Q: How does a small helical binder grip a patch of short, water-avoiding side chains bordered by charges of both signs? That is the problem posed by this site on a Bet v I/Major latex protein domain-containing protein from Euphorbiaceae.

The target sequence: MGVLTFEREMAAAIPPTKMFKVFVLEADTAIPKILPQVVKNVEIIEGNGGPGTIKKTSFAEGREVKYIKTQIDATDKDNFTHCYSAIGGDPWMDALEKVSYEIKMVSSSDGGSIIKTTTKYYPKENGEINEDQIKIGAEKGLALFKAVEAYLLANPDAYN

The starting binder: EKSEFLSIEELAEKIKEMIKNFKNLDPEDIEDVAAVWKLVEKAPNKKDKKKGLKKALELFEALEKRNQ

The predicted pose of the binder on its target:
């Protein structure tokens, strides 16, 4: 089984500067604060926040996912582009080597954002990845995105 | 969207009814719904609150379809 690639575009009613700040630049403090029932905390395990930095995101007690380890691959603040990879976690699919994410945000004509994501699932040698599990995870990620967007629309002075 | 024409009171009532009828959601979805509702309902400015409620409704409708 080769690399599985998924591309998605999502619209948000919030400009790229604020979206990138909340979901990328200040995510480690912003997301646990906005949604403490989902994300307990984010810790830097290695590095200083630049490329190569390894982070551990711990999810709130009782959730199915306990934690995910990610590594920052690249950040381009001026072009609202961020690349990172999930390299481990609990639970973790035995057949999965890593998942890479590329996020790019652009201005939309109505004053909001278009968020373009590319997600690549890298199977281990002779590994087979269950696409149903991928779909479930993607739906949970979309719900988180919409929840944060709802908060930011209701609280426009936050994260200015 | 049809929610664009609803008043704040109509949006809030629709969301309250959806929350009341979320009988088949998994526990994580129930917690997420309650938390989003609480965050948006606390908004002090009516115009901003309405924007947040419209977005929260979209989330709740998506969760409802997933559990049908």
């Amino acid at each position: 089984m080769g690399v599985l690639t998924f591309e998605r575009e999502m619209a948000a009613a919030i400009p790229p500067t604020k979206m990138f700040k909340v979901f990328v630049l200040e995510a480690d403090t912003a997301i646990p604060k906005i949604l403490p029932q989902v994300v307990k905390n984010v810790e830097i395990i290695e590095g200083n926040g630049g490329p190569g930095t390894i982070k551990k995101t711990s999810f709130a007690e009782g959730r199915e996912v306990k934690y995910i380890k990610t590594q920052i691959d690249a950040t381009d603040k001026d072009n609202f582009t961020h690349c990172y990879s999930a390299i481990g976690g609990d639970p973790w699919m035995d057949a999965l080597e890593k998942v890479s994410y590329e996020i790019k945000m652009v201005s939309s004509s109505d004053g909001g954002s278009i968020i373009k994501t590319t997600t690549k699932y890298y199977p281990k040698e002779n590994g087979e990845i269950n696409e149903d599990q991928i779909k479930i995870g993607a739906e949970k990620g979309l719900a988180l995105f919409k929840a944060v967007e709802a908060y930011l629309l209701a609280n426009p002075d936050a994260y200015n | 969207e049809k929610s664009e024409f609803l008043s704040i009171e109509e949006l809030a009532e629709k969301i309250k009814e959806m929350i009341k009828n979320f009988k088949n959601l998994d526990p994580e979805d129930i917690e997420d719904v309650a938390a989003v509702w609480k965050l948006v309902e606390k908004a002090p400015n009516k115009k901003d609150k309405k924007k947040g409620l419209k977005k929260a409704l979209e989330l709740f409708e998506a969760l409802e379809k997933r559990n049908q």

A: The binder lays its second and third helices against the site. Its Val36, Leu39, Val40 and Leu59 meet a surface that includes the target's Ala143, Ala147, Ala150 and Tyr151, while its acidic side chains pair with the target's Arg63 and Lys140. All structures and binding effects here are computed predictions, not measurements.

Q: The first step puts alanine in place of the binder's Val40, which rests on the target's Ala150 and Ala154. What happens?

A: Predicted affinity hardly moves, and the starting design is kept. Alanine only grazes the target's Ala150, but the binder shifts and finds contacts elsewhere, which may offset the loss.

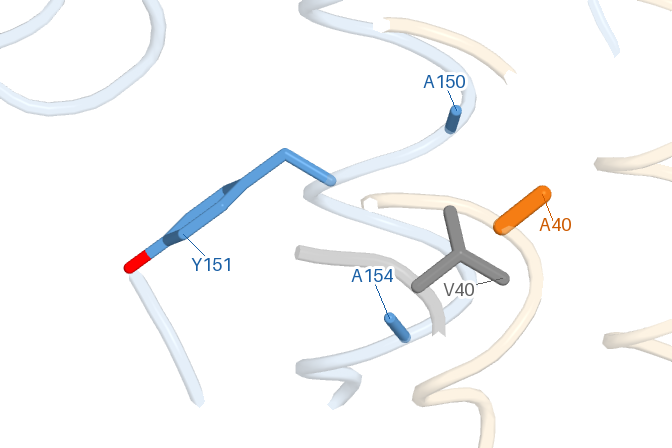
Alanine in place of Val40 near Ala150, Tyr151 and Ala154, with the old side chain gray, the new one orange and target residues blue. Throughout, dashed lines are the polar contacts of just the one model drawn; the discussion ignores those that don't recur across predictions.

Q: Next come alanine in place of Glu31, which brushes the target's Gln37 and Arg63, and phenylalanine in place of Leu39, which lies against the target's Ile34 and Tyr151.

A: Predicted binding is far weaker. The model cannot place the binder reliably, and neither mutation can be blamed separately.

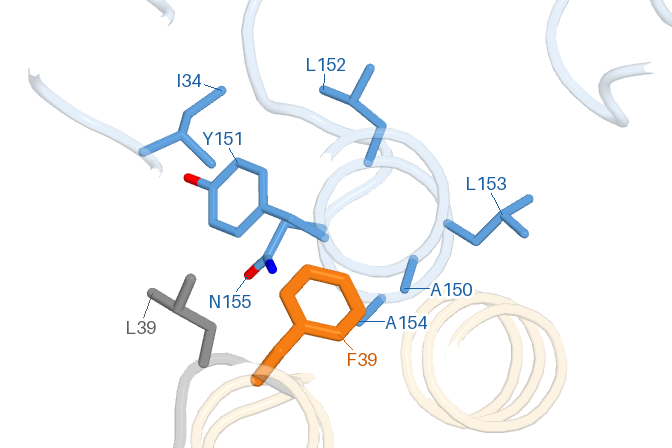
Phenylalanine in place of Leu39, overlaid on the earlier pose near the target's Ile34 and Tyr151.

Q: What about valine in place of Lys51, which only skims the target's Leu153?

A: It scores far below the starting design, with no dependable arrangement for the complex. So light a contact does not explain that, though losing a positive charge might matter.

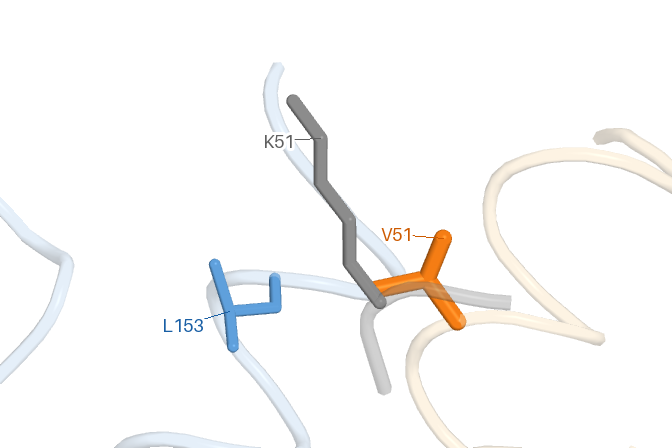
Valine in place of Lys51, beside the target's Leu153.

Q: And methionine in place of Leu39, with phenylalanine in place of Lys55? That lysine lies along the target's Glu149, Ala150 and Leu153, forming a salt bridge with the glutamate.

A: Predicted affinity falls sharply, and the binder's position becomes uncertain. A phenyl ring cannot replace the charge pair, although methionine may contribute too.

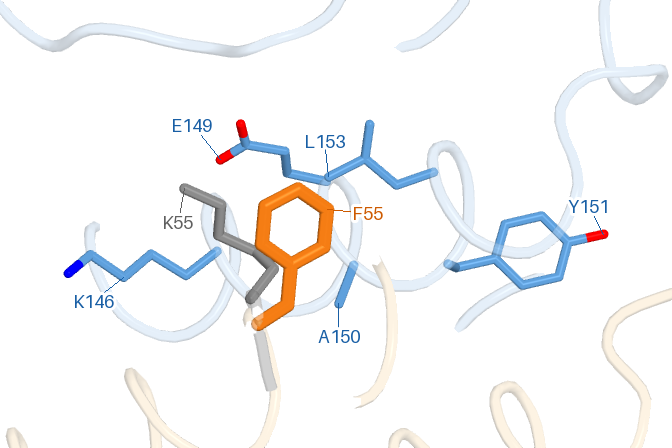
Phenylalanine in place of Lys55, overlaid on the earlier pose near the target's Glu149, Ala150 and Leu153.

Q: Take isoleucine in place of Ala35, which touches the target's Gln37, and alanine in place of Gly52, which just reaches the target's Ala150, Leu153 and Ala154.

A: By the model, this variant is much less likely to bind, and no clear docking emerges. Both mutations add bulk, so crowding is possible.

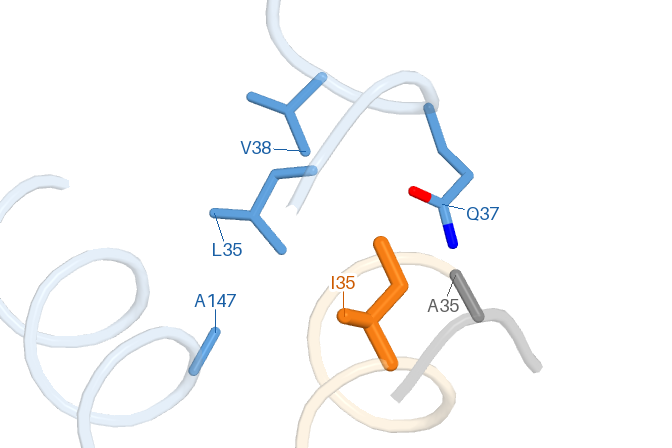
Isoleucine in place of Ala35, near the target's Leu35, Gln37 and Val38.

Q: Now glutamate in place of Lys51, by the target's Leu153, and isoleucine in place of Leu59, which covers the target's Ala143, Lys146 and Ala147?

A: The pair scores far below the start, without a trustworthy complex. Either the reversed charge or isoleucine's branching near the backbone could be responsible.

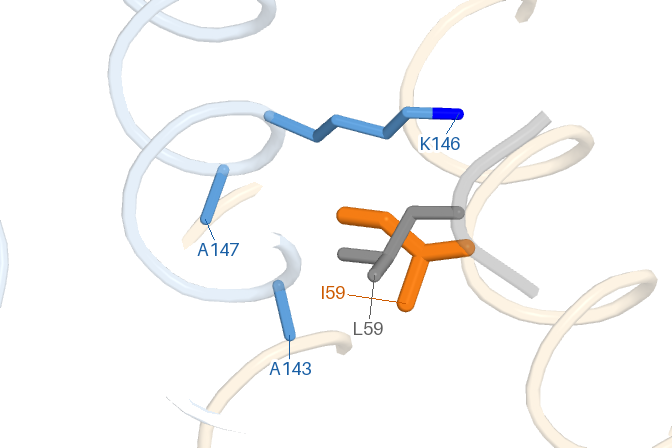
Isoleucine in place of Leu59, overlaid on the earlier pose near the target's Ala143, Lys146 and Ala147.

Q: The next step has alanine in place of Asp48, which meets the target's Ala154 and Pro156, and lysine in place of Arg66, which pairs with the target's Glu139 near the like-charged Lys140.

A: Predicted binding is much weaker. With no reliable placement, the two effects cannot be separated here.

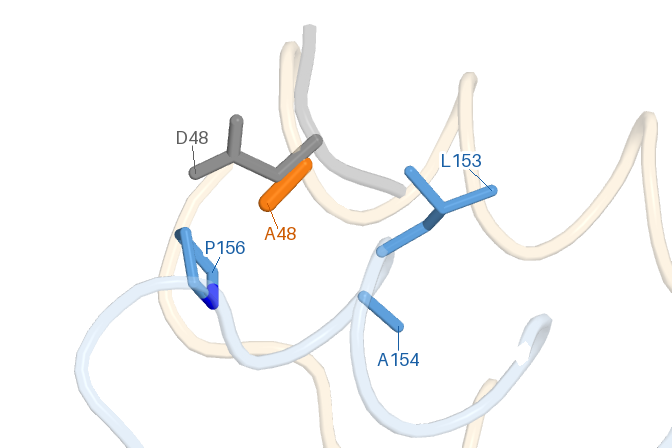
Alanine in place of Asp48, near the target's Leu153, Ala154 and Pro156.

Q: What does lysine in place of Arg66 do alone, at that salt bridge with the target's Glu139?

A: Predicted affinity falls steeply and the docking is unresolved, so this mutation could account for the previous result. Charge alone seems insufficient; arginine's reach and broad hydrogen-bonding tip may matter.

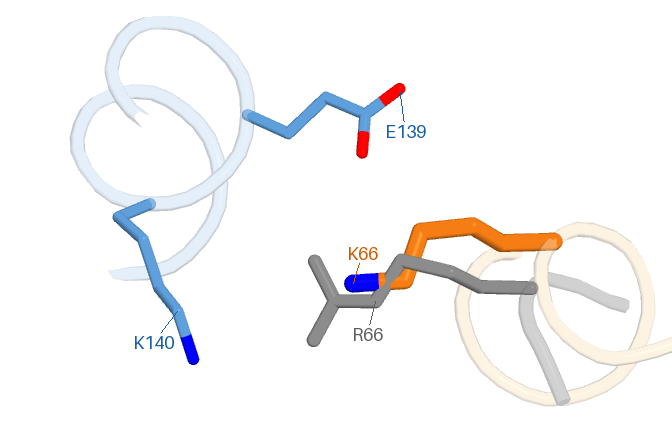
Lysine in place of Arg66, beside the target's Glu139 and Lys140.

Q: How about glutamine in place of Glu31, with its faint contacts to the target's Gln37 and Arg63?

A: Predicted affinity rises, making this the best design so far. Gln31 settles against the target's Gln37. A neutral amide can both donate and accept hydrogen bonds, which may suit that neighbour, and it removes a charge from an acidic stretch of the binder.

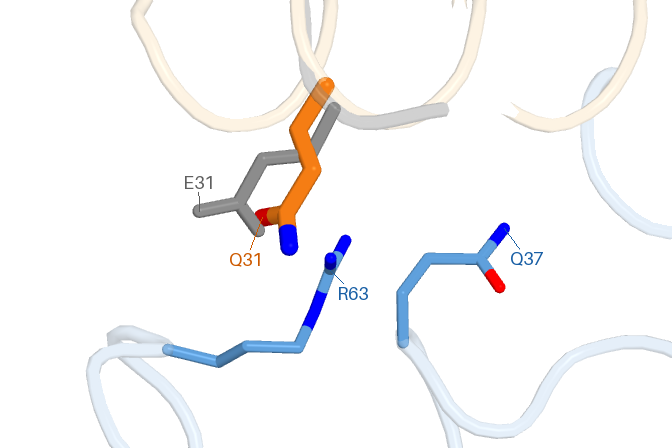
Glutamine in place of Glu31, near the target's Gln37 and Arg63.

Q: Keeping Gln31, what follows from glutamine in place of Val36, which sits on the target's Ala147, and isoleucine in place of Ala43, a loop residue touching the target's Ala154?

A: This scores above the best design so far, and both mutations carry forward. Gln36 hydrogen-bonds to the target's backbone at Lys146 and Ala147, while Ile43 spans the target's Leu153 and Ala154. The binder shifts, bringing its Leu39 onto the target's Ala147 and Ala150 but breaking its Asp26 salt bridge to the target's Lys140. Polar anchoring and wider nonpolar coverage could each help.

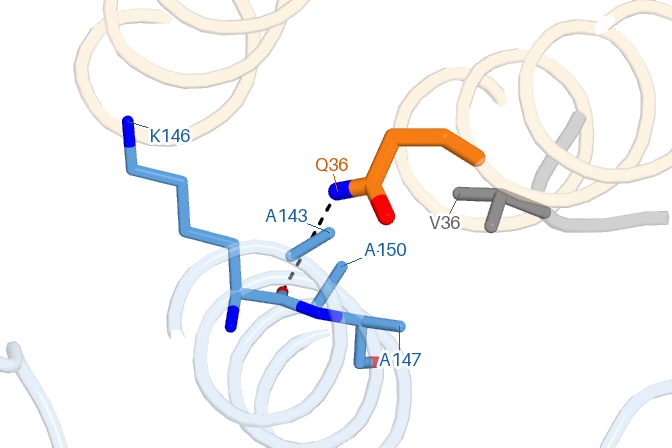
Glutamine in place of Val36, near the target's Lys146 and Ala147.

Q: Then tryptophan in place of Glu58, now paired with the target's Lys146, and glutamate in place of Leu59, resting on the target's Ala143?

A: The model makes binding far less likely. Glu59 takes over the salt bridge, but Trp58 finds no lasting partner. Putting a charge where leucine covered a nonpolar spot is plausibly costly, though neither mutation is isolated.

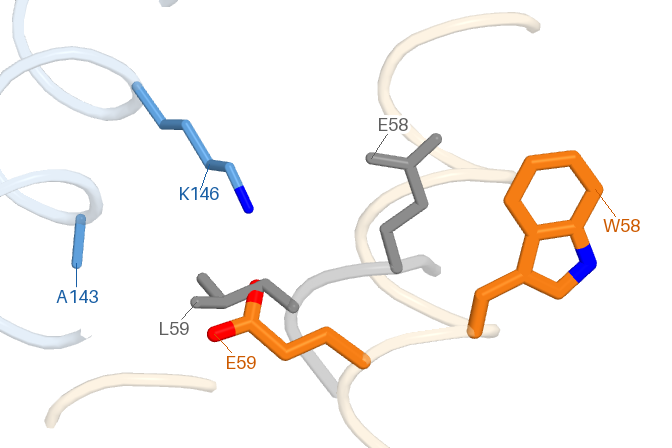
Glutamate in place of Leu59 and tryptophan in place of Glu58, near the target's Ala143 and Lys146.

Q: Consider isoleucine in place of Ala35, against the target's Gln37, with phenylalanine in place of Leu39, now on the target's Ala147, Ala150 and Tyr151.

A: Predicted binding is stronger, and this becomes the best design so far. Ile35 stays on the target's Gln37, Phe39 keeps leucine's partners and adds the target's Leu35, and the binder's Gln31 gains a hydrogen bond to the backbone of the target's Gln37. The larger side chains probably fill the interface better. Both appeared earlier in poorly scoring pairs, so their former companions or the binder's earlier position may have been the obstacle.

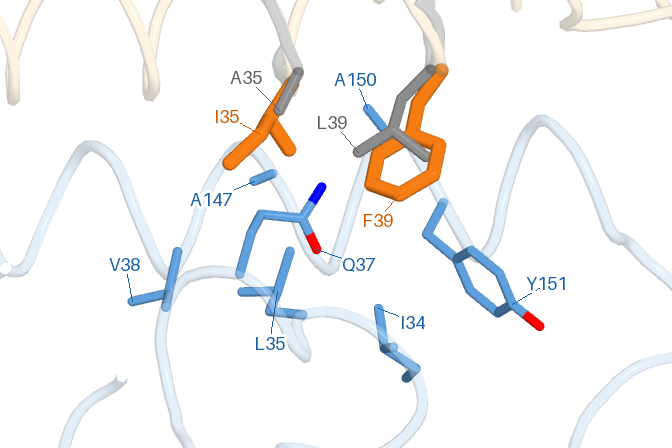
Phenylalanine in place of Leu39 and isoleucine in place of Ala35, near the target's Leu35, Gln37 and Tyr151.

Q: What of glycine in place of Asn24, in a loop, and methionine in place of Gly52? Neither old residue now holds a consistent target contact.

A: Predicted affinity falls a long way. Gly24 remains out of contact. Met52 reaches the target's Glu149, Ala150 and Leu153, but the binder's Gln36 loses its backbone hydrogen bonds. Methionine may wedge the surfaces apart, or glycine may loosen the loop.

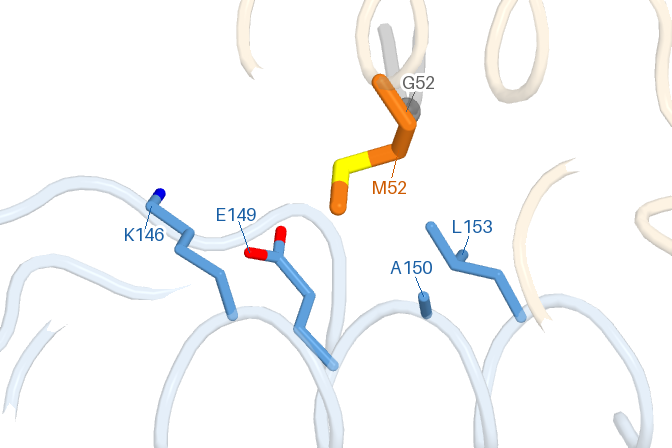
Methionine in place of Gly52, near the target's Glu149, Ala150 and Leu153.

Q: And methionine in place of Ala62, which has no regular target partner, with serine in place of Arg66, still paired with the target's Glu139?

A: They score far below the best design so far. Met62 leans on the target's Glu139, but Ser66 merely brushes the target's Ile136. The salt bridge disappears, as does the one between the binder's Glu28 and the target's Lys140. That fits a need for arginine, without clearing methionine.

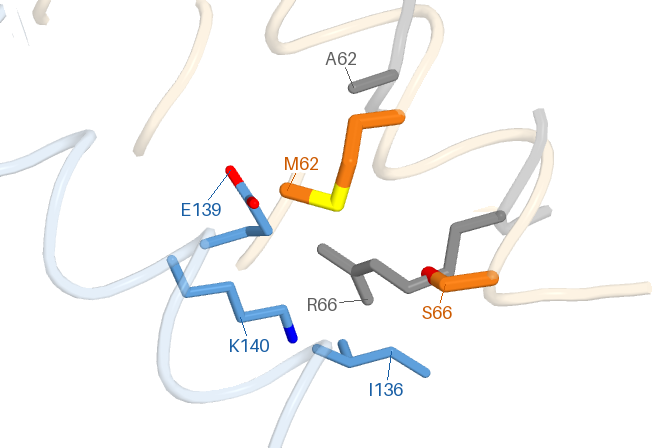
Serine in place of Arg66 and methionine in place of Ala62, near the target's Ile136, Glu139 and Lys140.

Q: Next is glutamate in place of Val40 and aspartate in place of Glu58, which now only graze the target's Ala150 and Lys146, respectively.

A: Binding is much less likely by the model, which settles on no convincing complex. Glutamate may bury a charge against the alanine patch, and the shorter aspartate may miss the lysine.

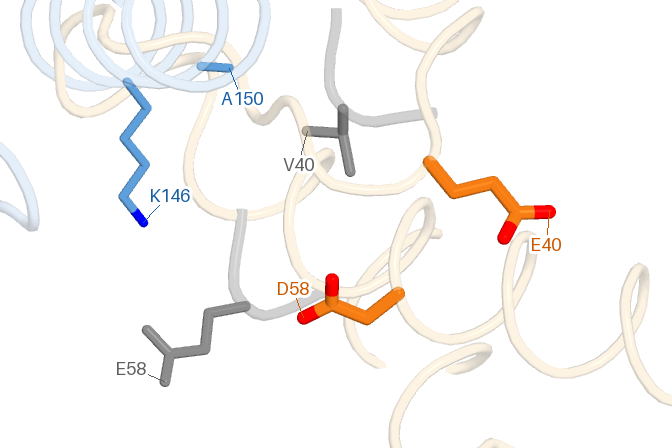
Glutamate in place of Val40 and aspartate in place of Glu58, overlaid on the earlier pose near the target's Lys146 and Ala150.

Q: What about leucine in place of Ile35, on the target's Gln37, and arginine in place of Lys51, which now forms a salt bridge with the target's Asp110?

A: Predicted binding is weaker, though less drastically. Arg51 keeps the bridge and adds the target's Ala13. The new leucine trades the target's Gln37 for the target's Leu35, and the binder's Gln36 loses its hydrogen bond to the target's Lys146. Either change of shape might disturb the fit.

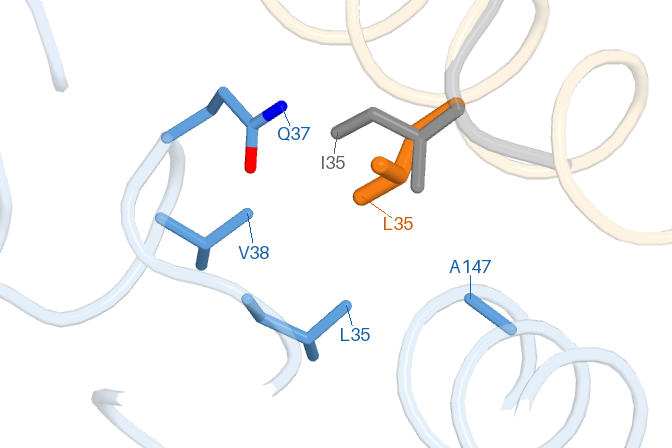
Leucine in place of Ile35, near the target's Leu35 and Gln37.

Q: And glutamate in place of Asp32, which pairs with the target's Arg63, with arginine in place of Lys42, lightly touching the target's Ala154?

A: Predicted affinity falls heavily, leaving the binder's placement in doubt. Both charges are preserved, so added length may matter, but the contacts do not establish a cause.

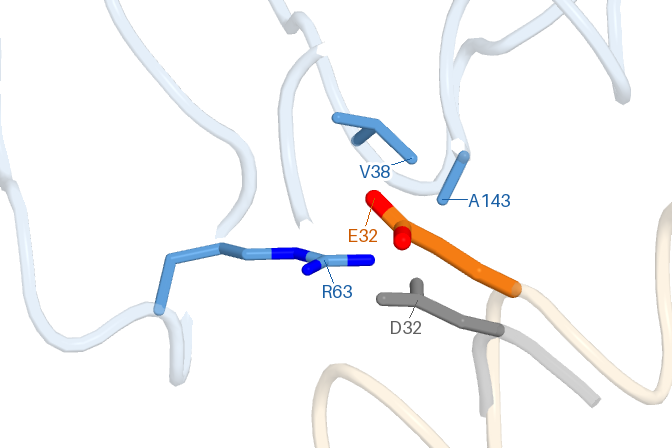
Glutamate in place of Asp32, near the target's Val38, Arg63 and Ala143.

Q: Which design is best overall?

A: The one carrying Gln31, Ile35, Gln36, Phe39 and Ile43. It scores far above the start, and its interface is confidently predicted.

Its sequence: EKSEFLSIEELAEKIKEMIKNFKNLDPEDIQDVAIQWKFVEKIPNKKDKKKGLKKALELFEALEKRNQ

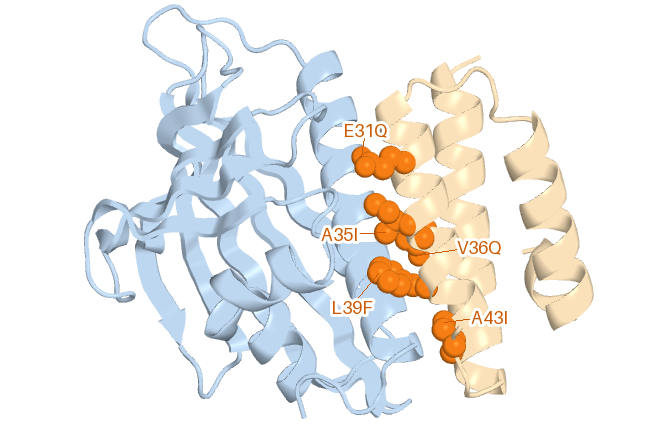
The final complex, with the target pale blue, the binder pale orange and side chains that differ from the start as orange spheres.

Q: What does this target want from a binder?

A: The predictions favor a nonpolar centre, with the binder's Phe39 against the target's Leu35, Ala147, Ala150 and Tyr151. Around it, Ile35 covers the target's Gln37, Ile43 the target's Leu153 and Ala154, and Leu59 the target's Ala143. They also favor glutamines at binder positions 31 and 36 that hydrogen-bond to the target's backbone. Of these gains, only Gln31 is shown alone.

At the rim, the favored design matches charges: its Glu28, Asp29 and Asp32 face the target's Arg63 and Lys140, while its Lys51, Lys55 and Arg66 pair with the target's Asp110, Glu149 and Glu139, respectively.

The predictions argue most directly against lysine at binder position 66 and valine at 51. Paired mutations also suggest avoiding acids at 40 and 59 and added bulk at 52. Even swaps that preserve charge can carry a large predicted cost here.